Mutating a minibinder against a Paenibacillus DUF1795 protein

The binder covers a surface made mostly of β-strands, with loops around them, on a DUF1795 domain-containing protein from Paenibacillus. All structures and binding effects described here are inferred by computation, not observed.

Target sequence: MAILKDAAYPFNGCEFEIILKEKEEEGIISTVFFRFGTSFPELKADISCLQKELISAFLDMKIIDTITPKVFTTQDPGLSIYYIPESPRNGIDDVLFRLIFVLDAGEINQYIATETGPALCLLVTKKQINSFVQEYINEMK

Starting binder, 64 residues: HSKMRVIAFDALDPNRDGERFLLVLYLVKDGIAISASVYRGDRVDRIIEELENSDYDLELRRYN

Co-folded model of the target and the binder:
């Protein structure tokens, strides 16, 4: 289990959680949660991918120090992650990024990718990204 | 006063040989994004034009 919280989590309750549900011979099934605080229902979905795909994608997030956006998409493209650099903000002494998680509703419902679906947008620090990735790696043993 | 907000990111995908994409976020109450669509290639300019002519409060960010 690994959880990534928005930098303003006390005010908006926004967070991403990923849990390993099942290991298979060549892949995994993960449950992802998009949470939007108490005023909105949470979204829960299962995604299927190669374990090494997710590990590689999250490790790349940890080491990326870029001024250009990055995109990570699972090979069965149920989950995409957009990693967008953000301007500094007063009171936050770290590099900021927008992480945008998108679930492909066509892929998840019908195995037909449409690149459209539910999304969660988080503002996060580099330190938060590094902690999330370490938590994920530790859980995947 | 307040229109529906949309933030769109116009950028290049380094994992697809620099393919251009437009990531469109639809925002609800208090700026929370709950839905997205991605458009690629030659459709990006048409979608930007449609968003600009729409009743949305569009914020377009370019990263090319």
């Amino acid at each position: 289990m690994a959880i990534l919280k928005d930098a303003a989590y006390p005010f908006n309750g926004c967070e991403f959680e990923i849990i390993l549900k099942e290991k298979e011979e060549e892949g995994i099934i993960s449950t992802v949660f998009f949470r939007f605080g108490t005023s909105f229902p949470e979204l829960k979905a299962d995604i299927s991918c190669l374990q090494k795909e997710l590990i590689s994608a999250f490790l790349d997030m940890k080491i990326i120090d870029t001024i250009t956006p990055k995109v990570f998409t699972t090979q069965d493209p149920g989950l995409s992650i957009y990693y967008i650099p953000e301007s500094p903000r007063n009171g936050i002494d770290d590099v900021l990024f927008r992480l945008i998680f998108v679930l492909d509703a066509g892929e998840i419902n019908q195995y037909i990718a449409t690149e459209t679906g539910p999304a969660l947008c988080l503002l996060v620090t580099k330190k938060q990204i590094n902690s999330f990735v370490q938590e994920y790696i530790n859980e995947m043993k | 006063h307040s229109k529906m907000r949309v933030i769109a990111f116009d950028a290049l995908d380094p994992n697809r040989d620099g393919e251009r994409f437009l990531l469109v976020l639809y925002l609800v109450k208090d700026g929370i994004a709950i839905s997205a669509s991605v458009y690629r290639g030659d459709r990006v300019d048409r979608i930007i034009e449609e968003l600009e002519n729409s009743d949305y409060d569009l914020e377009l960010r370019r990263y090319n």

The binder's first two strands lie against the target's Tyr82, Ile84 and Ile100, and its third makes backbone hydrogen bonds with the target's Glu115, Gly117 and Ala119. Each trial mutates the best design so far and is compared with it.

The first trial puts glutamate in place of Arg61, on the binder's fourth strand. On this prediction, binding would be stronger. The arginine forms a salt bridge with the target's Glu86 but sits near the target's Arg98, a like charge. Glutamate bridges to Arg98 instead, probably turning repulsion into attraction, and the binder's Tyr63 gains a hydrogen bond to the same arginine. Glu61 is carried forward.

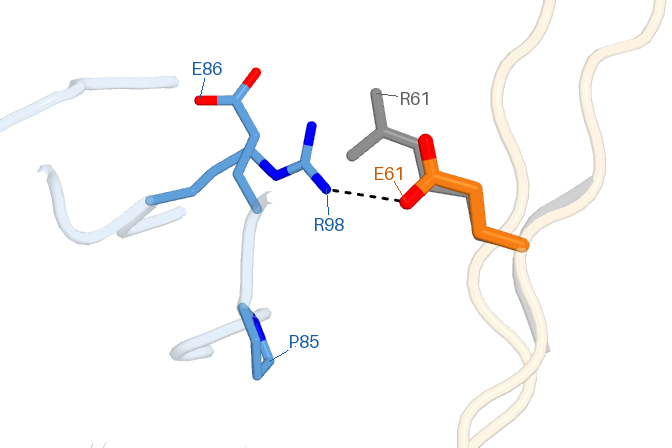
Glutamate in place of Arg61 near the target's Pro85, Glu86 and Arg98, with the old side chain gray, the new one orange and target residues blue. In every panel, a dashed line is a polar contact in that particular model; the text counts only contacts that most of the models share.

The next mutant has tryptophan in place of Phe9, arginine in place of Lys29 and leucine in place of Ala33; its predicted binding is greatly diminished. Phe9, on the first strand, rests against the target's Ile84, Arg98 and Ile100, while the two loop residues only graze the target. The variant has no reliable placement. All three side chains grow, so crowding is plausible, but none can be singled out.

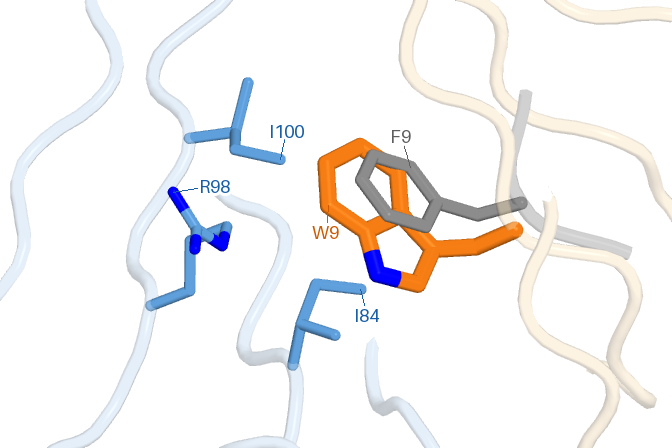
Tryptophan in place of Phe9, with the target's Ile84, Arg98 and Ile100.

With serine in place of Val28, histidine in place of Ala36 and threonine in place of Ser37, we'd expect binding to be much stronger. On the third strand, histidine keeps alanine's contact with the target's Val102, extends over Thr116, Gly117 and Ala119, and adds hydrogen bonds to the backbone of Gly117 and Pro118. Threonine preserves the hydrogen bond to Thr116. In the loop, Ser28 gives up valine's contact with the target's Phe40, and the binder's Asp30 now hydrogen-bonds to the target's Ser39. This trial cannot divide the credit, and all three mutations are kept.

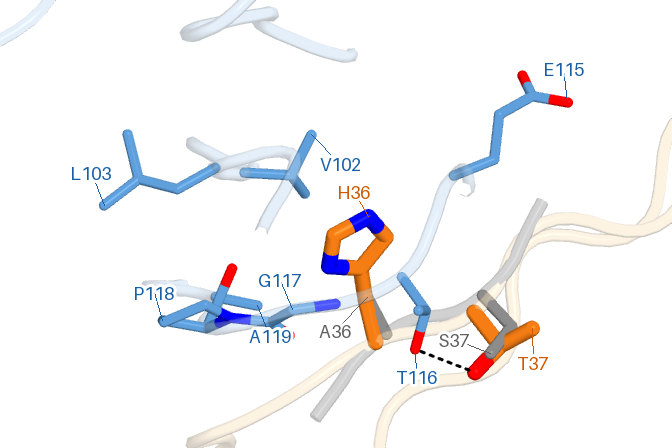
Histidine in place of Ala36 and threonine in place of Ser37, with the target's Val102, Leu103 and Glu115 through Ala119.

Asparagine in place of Asp30 is predicted to make binding much weaker. The hydrogen bond to the target's Ser39 disappears, and the binder's Ile32 and Ile34 lose contacts too. The two side chains are nearly the same size, which suggests that the charged carboxylate, a better hydrogen-bond acceptor, anchors this loop. Asp30 stays.

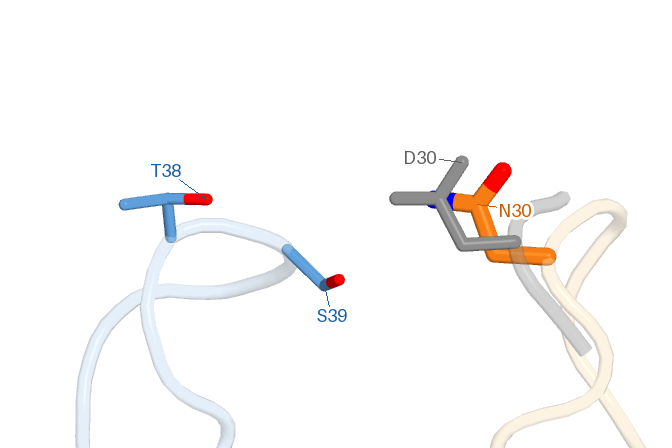
Asparagine in place of Asp30, with the target's Thr38 and Ser39.

Another mutant carries valine in place of Arg40, on the third strand; modelled binding falls sharply. Arginine lies along the target's Glu115 and forms a salt bridge with it. Valine, short and uncharged, makes no lasting contact, so both reach and charge may matter here. Arg40 is retained.

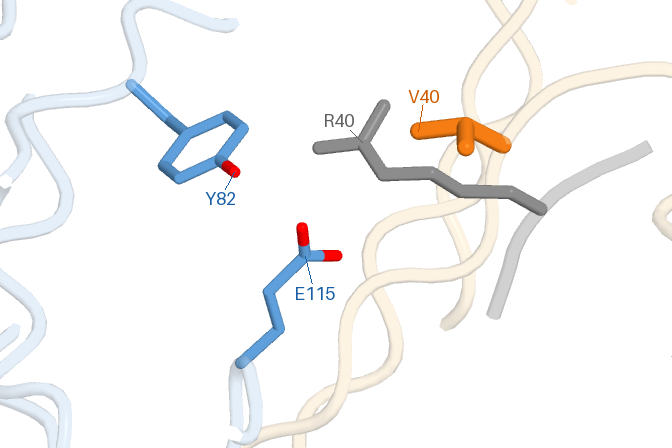
Valine in place of Arg40, with the target's Tyr82 and Glu115.

For serine in place of Asn15, we'd expect binding on par with the best design so far. This loop asparagine hydrogen-bonds to the backbone of the target's Val71, which serine merely brushes. The binder's Asp13 gains contact with Val71, perhaps compensating. With no clear gain, Asn15 remains.

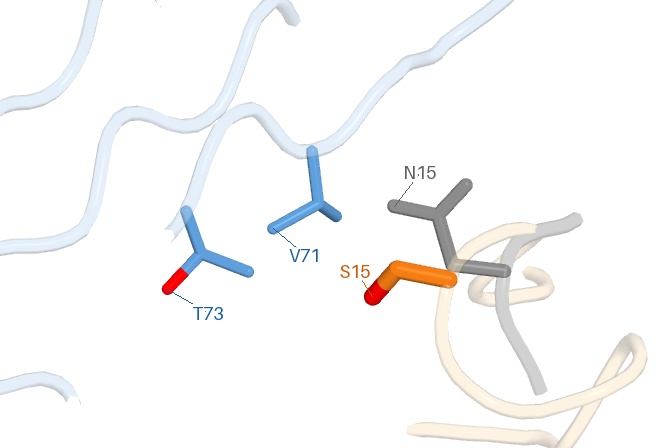
Serine in place of Asn15, with the target's Val71 and Thr73.

Valine in place of Phe9 would, on this prediction, weaken binding greatly. Of the ring's three target partners, Ile84, Arg98 and Ile100, valine reaches only Ile84. The binder shifts, and its Asp30 and Ile32 lose the target's Ser39. The ring appears to help seat the whole binder, and it stays.

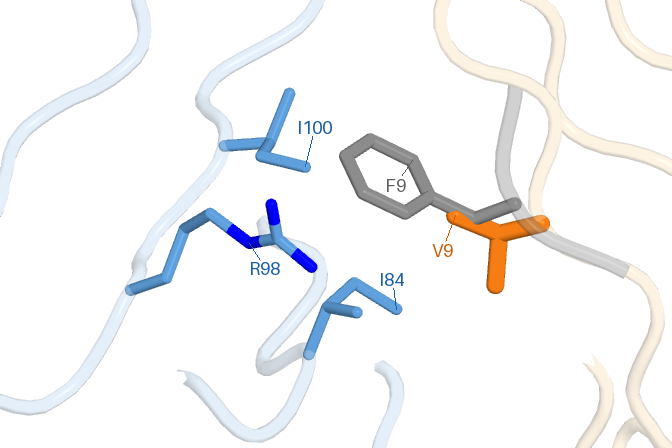
Valine in place of Phe9, with the target's Ile84, Arg98 and Ile100.

The mutant with methionine in place of Ile34 has much diminished predicted binding. Isoleucine, on the third strand, touches the target's Phe36 and Phe40. Methionine keeps Phe36 and the backbone bond to Ala119 but loses Phe40, and the neighboring binder loop lets go of the target's Ser39. A stiff, branched side chain may brace this corner better than a flexible one, and Ile34 is kept.

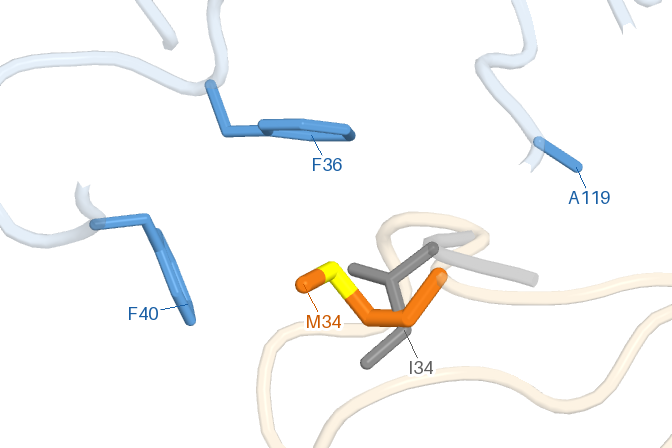
Methionine in place of Ile34, with the target's Phe36, Phe40 and Ala119.

For tyrosine in place of Phe21, on the second strand, we'd expect stronger binding. Both rings lie against the target's Tyr82, and the added hydroxyl makes no new hydrogen bond to the target, so the contacts do not explain the gain. Tyr21 joins the best design so far.

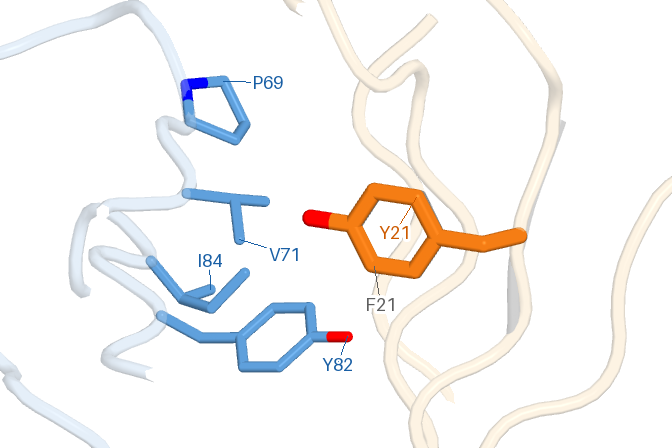
Tyrosine in place of Phe21, with the target's Pro69, Val71, Tyr82 and Ile84.

Alanine in place of His36 is predicted to weaken binding. It keeps the target's Val102 and the backbone pairing with Gly117, but loses histidine's wider coverage and extra hydrogen bonds. Contacts gained by the binder's Tyr21 and Val38 apparently do not compensate. This reversal isolates histidine as a contributor to the earlier triple mutation, and His36 stays.

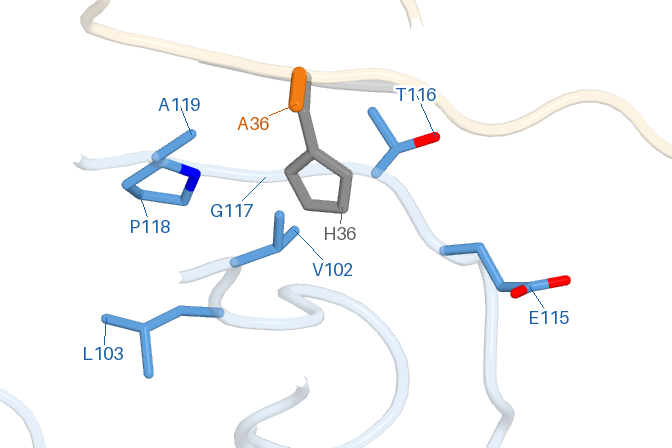
Alanine in place of His36, with the target's Val102, Leu103 and Glu115 through Ala119.

The next mutant has leucine in place of Tyr21; computed binding is diminished. Leucine still meets the target's Tyr82, but the binder's Ala11 loses the target's Pro69. A flat ring may suit this site better, though that would not explain tyrosine's advantage over phenylalanine. Tyr21 is retained.

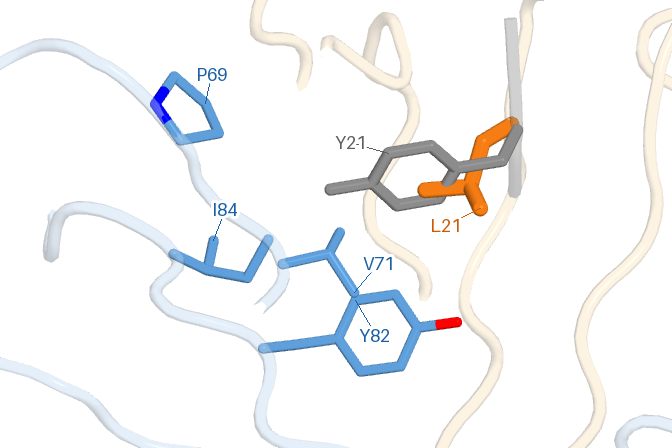
Leucine in place of Tyr21, with the target's Pro69, Val71, Tyr82 and Ile84.

With lysine in place of His36, we'd expect far weaker binding. Histidine fits between the target's Val102 and the stretch from Thr116 to Ala119, whereas the lysine variant cannot be placed with confidence. Since alanine costs less, lost contacts are probably only part of it: a long, charged side chain may be hard to bury here. His36 remains.

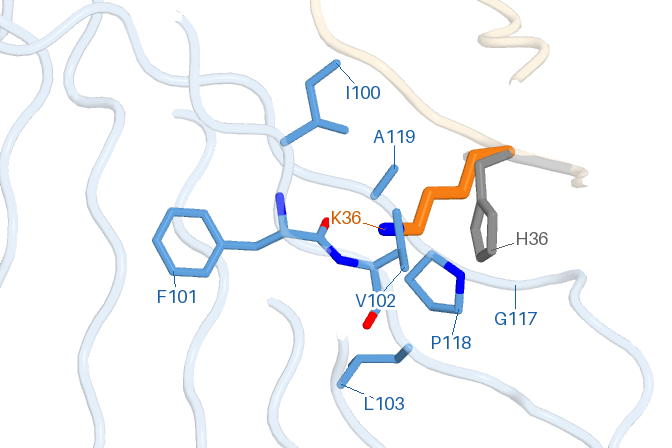
Lysine in place of His36, laid onto the earlier design's pose, with the target's Ile100 through Leu103 and Gly117 through Ala119.

Asparagine in place of Arg16, glutamate in place of Asp30 and alanine in place of His36 would together, on this prediction, make binding weaker. Position 16, in a loop, loses a faint contact with the target's Glu115. Glu30 touches the target's Ser39 without hydrogen-bonding to it, Ala36 again sheds histidine's extra contacts, and the binder's Thr37 loses its bond to the target's Thr116. Alanine alone causes a comparable predicted decline, so the other two effects are unclear. None is kept.

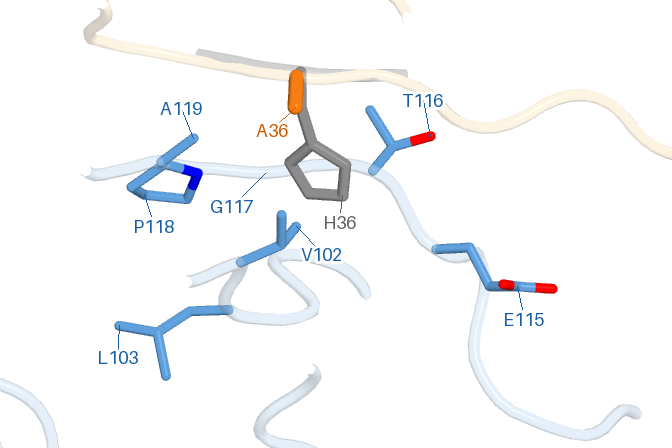
Alanine in place of His36, with the target's Val102, Leu103 and Glu115 through Ala119.

A mutant with valine in place of Leu23 shows greatly diminished predicted binding. Leucine reaches from the second strand to the target's Tyr82 and Ile100. With valine, no dependable arrangement emerges, possibly because the shorter side chain leaves a gap in the hydrophobic center. Leu23 stays.

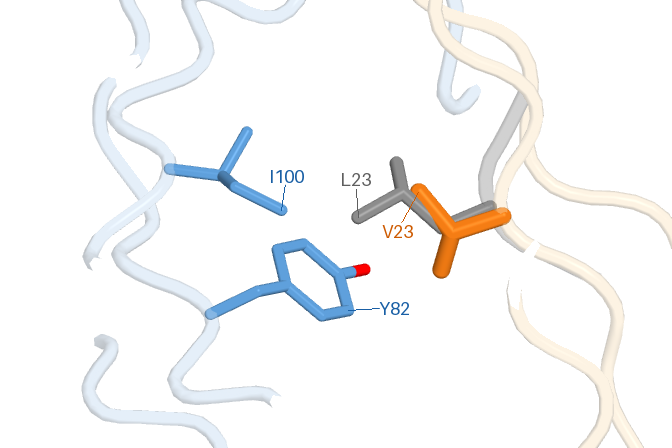
Valine in place of Leu23, with the target's Tyr82 and Ile100.

For glutamine in place of Ala33, we'd expect much weaker binding. This loop alanine only skims the target's Phe36 and Ala119 through Cys121. Glutamine meets the target's Phe40, but the binder's Asp30 loses the target's Ser39 and its Ile32 loses the target's Cys14. The larger side chain seems to displace the loop, so even a lightly contacting position can be short of room. Ala33 is kept.

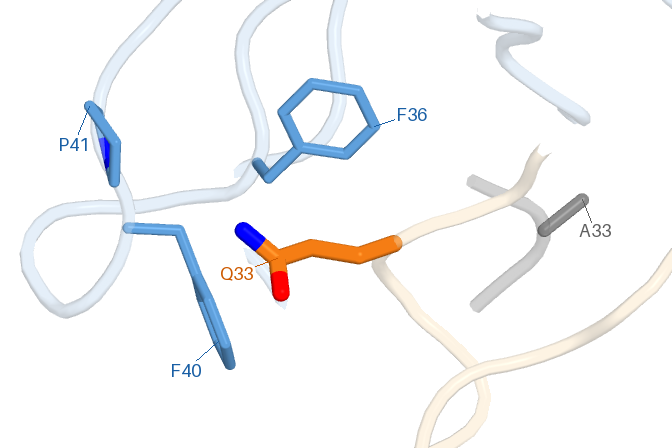
Glutamine in place of Ala33, with the old binder laid onto the new pose and the target's Phe36, Phe40 and Pro41.

Asparagine in place of Tyr63, near the binder's C terminus, is predicted to weaken binding greatly. Tyrosine contacts the target's Pro69, Ile84 and Pro85, and hydrogen-bonds to Arg98 and the Pro85 backbone. The variant has no trustworthy bound position. Asparagine can hydrogen-bond too, but probably lacks the reach and nonpolar surface needed. Tyr63 remains.

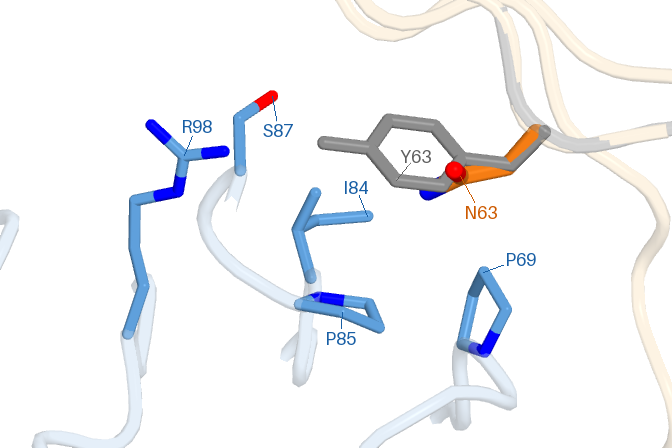
Asparagine in place of Tyr63, laid onto the earlier design's pose, with the target's Pro69, Ile84, Pro85, Ser87 and Arg98.

The mutant with phenylalanine in place of Leu25 has much diminished modelled binding. Leucine, on the second strand, sits against the target's Ile100. The variant finds no convincing fit, which suggests that a rigid ring is too bulky here. Leu25 is retained.

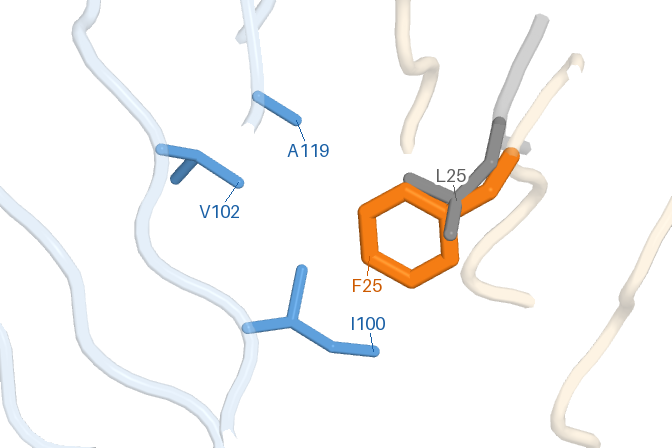
Phenylalanine in place of Leu25, with the target's Ile100, Val102 and Ala119.

The best design overall carries Tyr21, Ser28, His36, Thr37 and Glu61. Its interface is confidently modelled, and it is predicted to bind much more strongly than the starting design.

Final binder: HSKMRVIAFDALDPNRDGERYLLVLYLSKDGIAISHTVYRGDRVDRIIEELENSDYDLELERYN

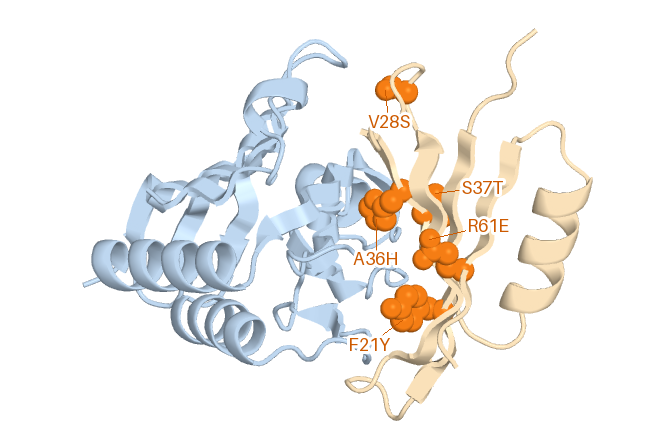
The final complex, with the target pale blue, the binder pale orange and side chains that differ from the start as orange spheres.

The predictions favor closely fitted hydrophobic side chains over the target's Tyr82, Ile84 and Ile100: phenylalanine at binder position 9, leucines at 23 and 25, and a ring, preferably tyrosine, at 21. The binder's Tyr63 adds both packing and hydrogen bonds around the target's Pro85. Along the paired strand, they favor histidine at 36 and isoleucine at 34. At the edges, they favor glutamate at 61 facing the target's Arg98, arginine at 40 facing its Glu115, and aspartate at 30 bonding to its Ser39.

The same predictions argue against shrinking binder positions 9, 23 or 63, enlarging 25 or 33, removing the charge at 30 or 40, and placing lysine at 36 or arginine at 61. Position 15 appears more forgiving, at least of serine.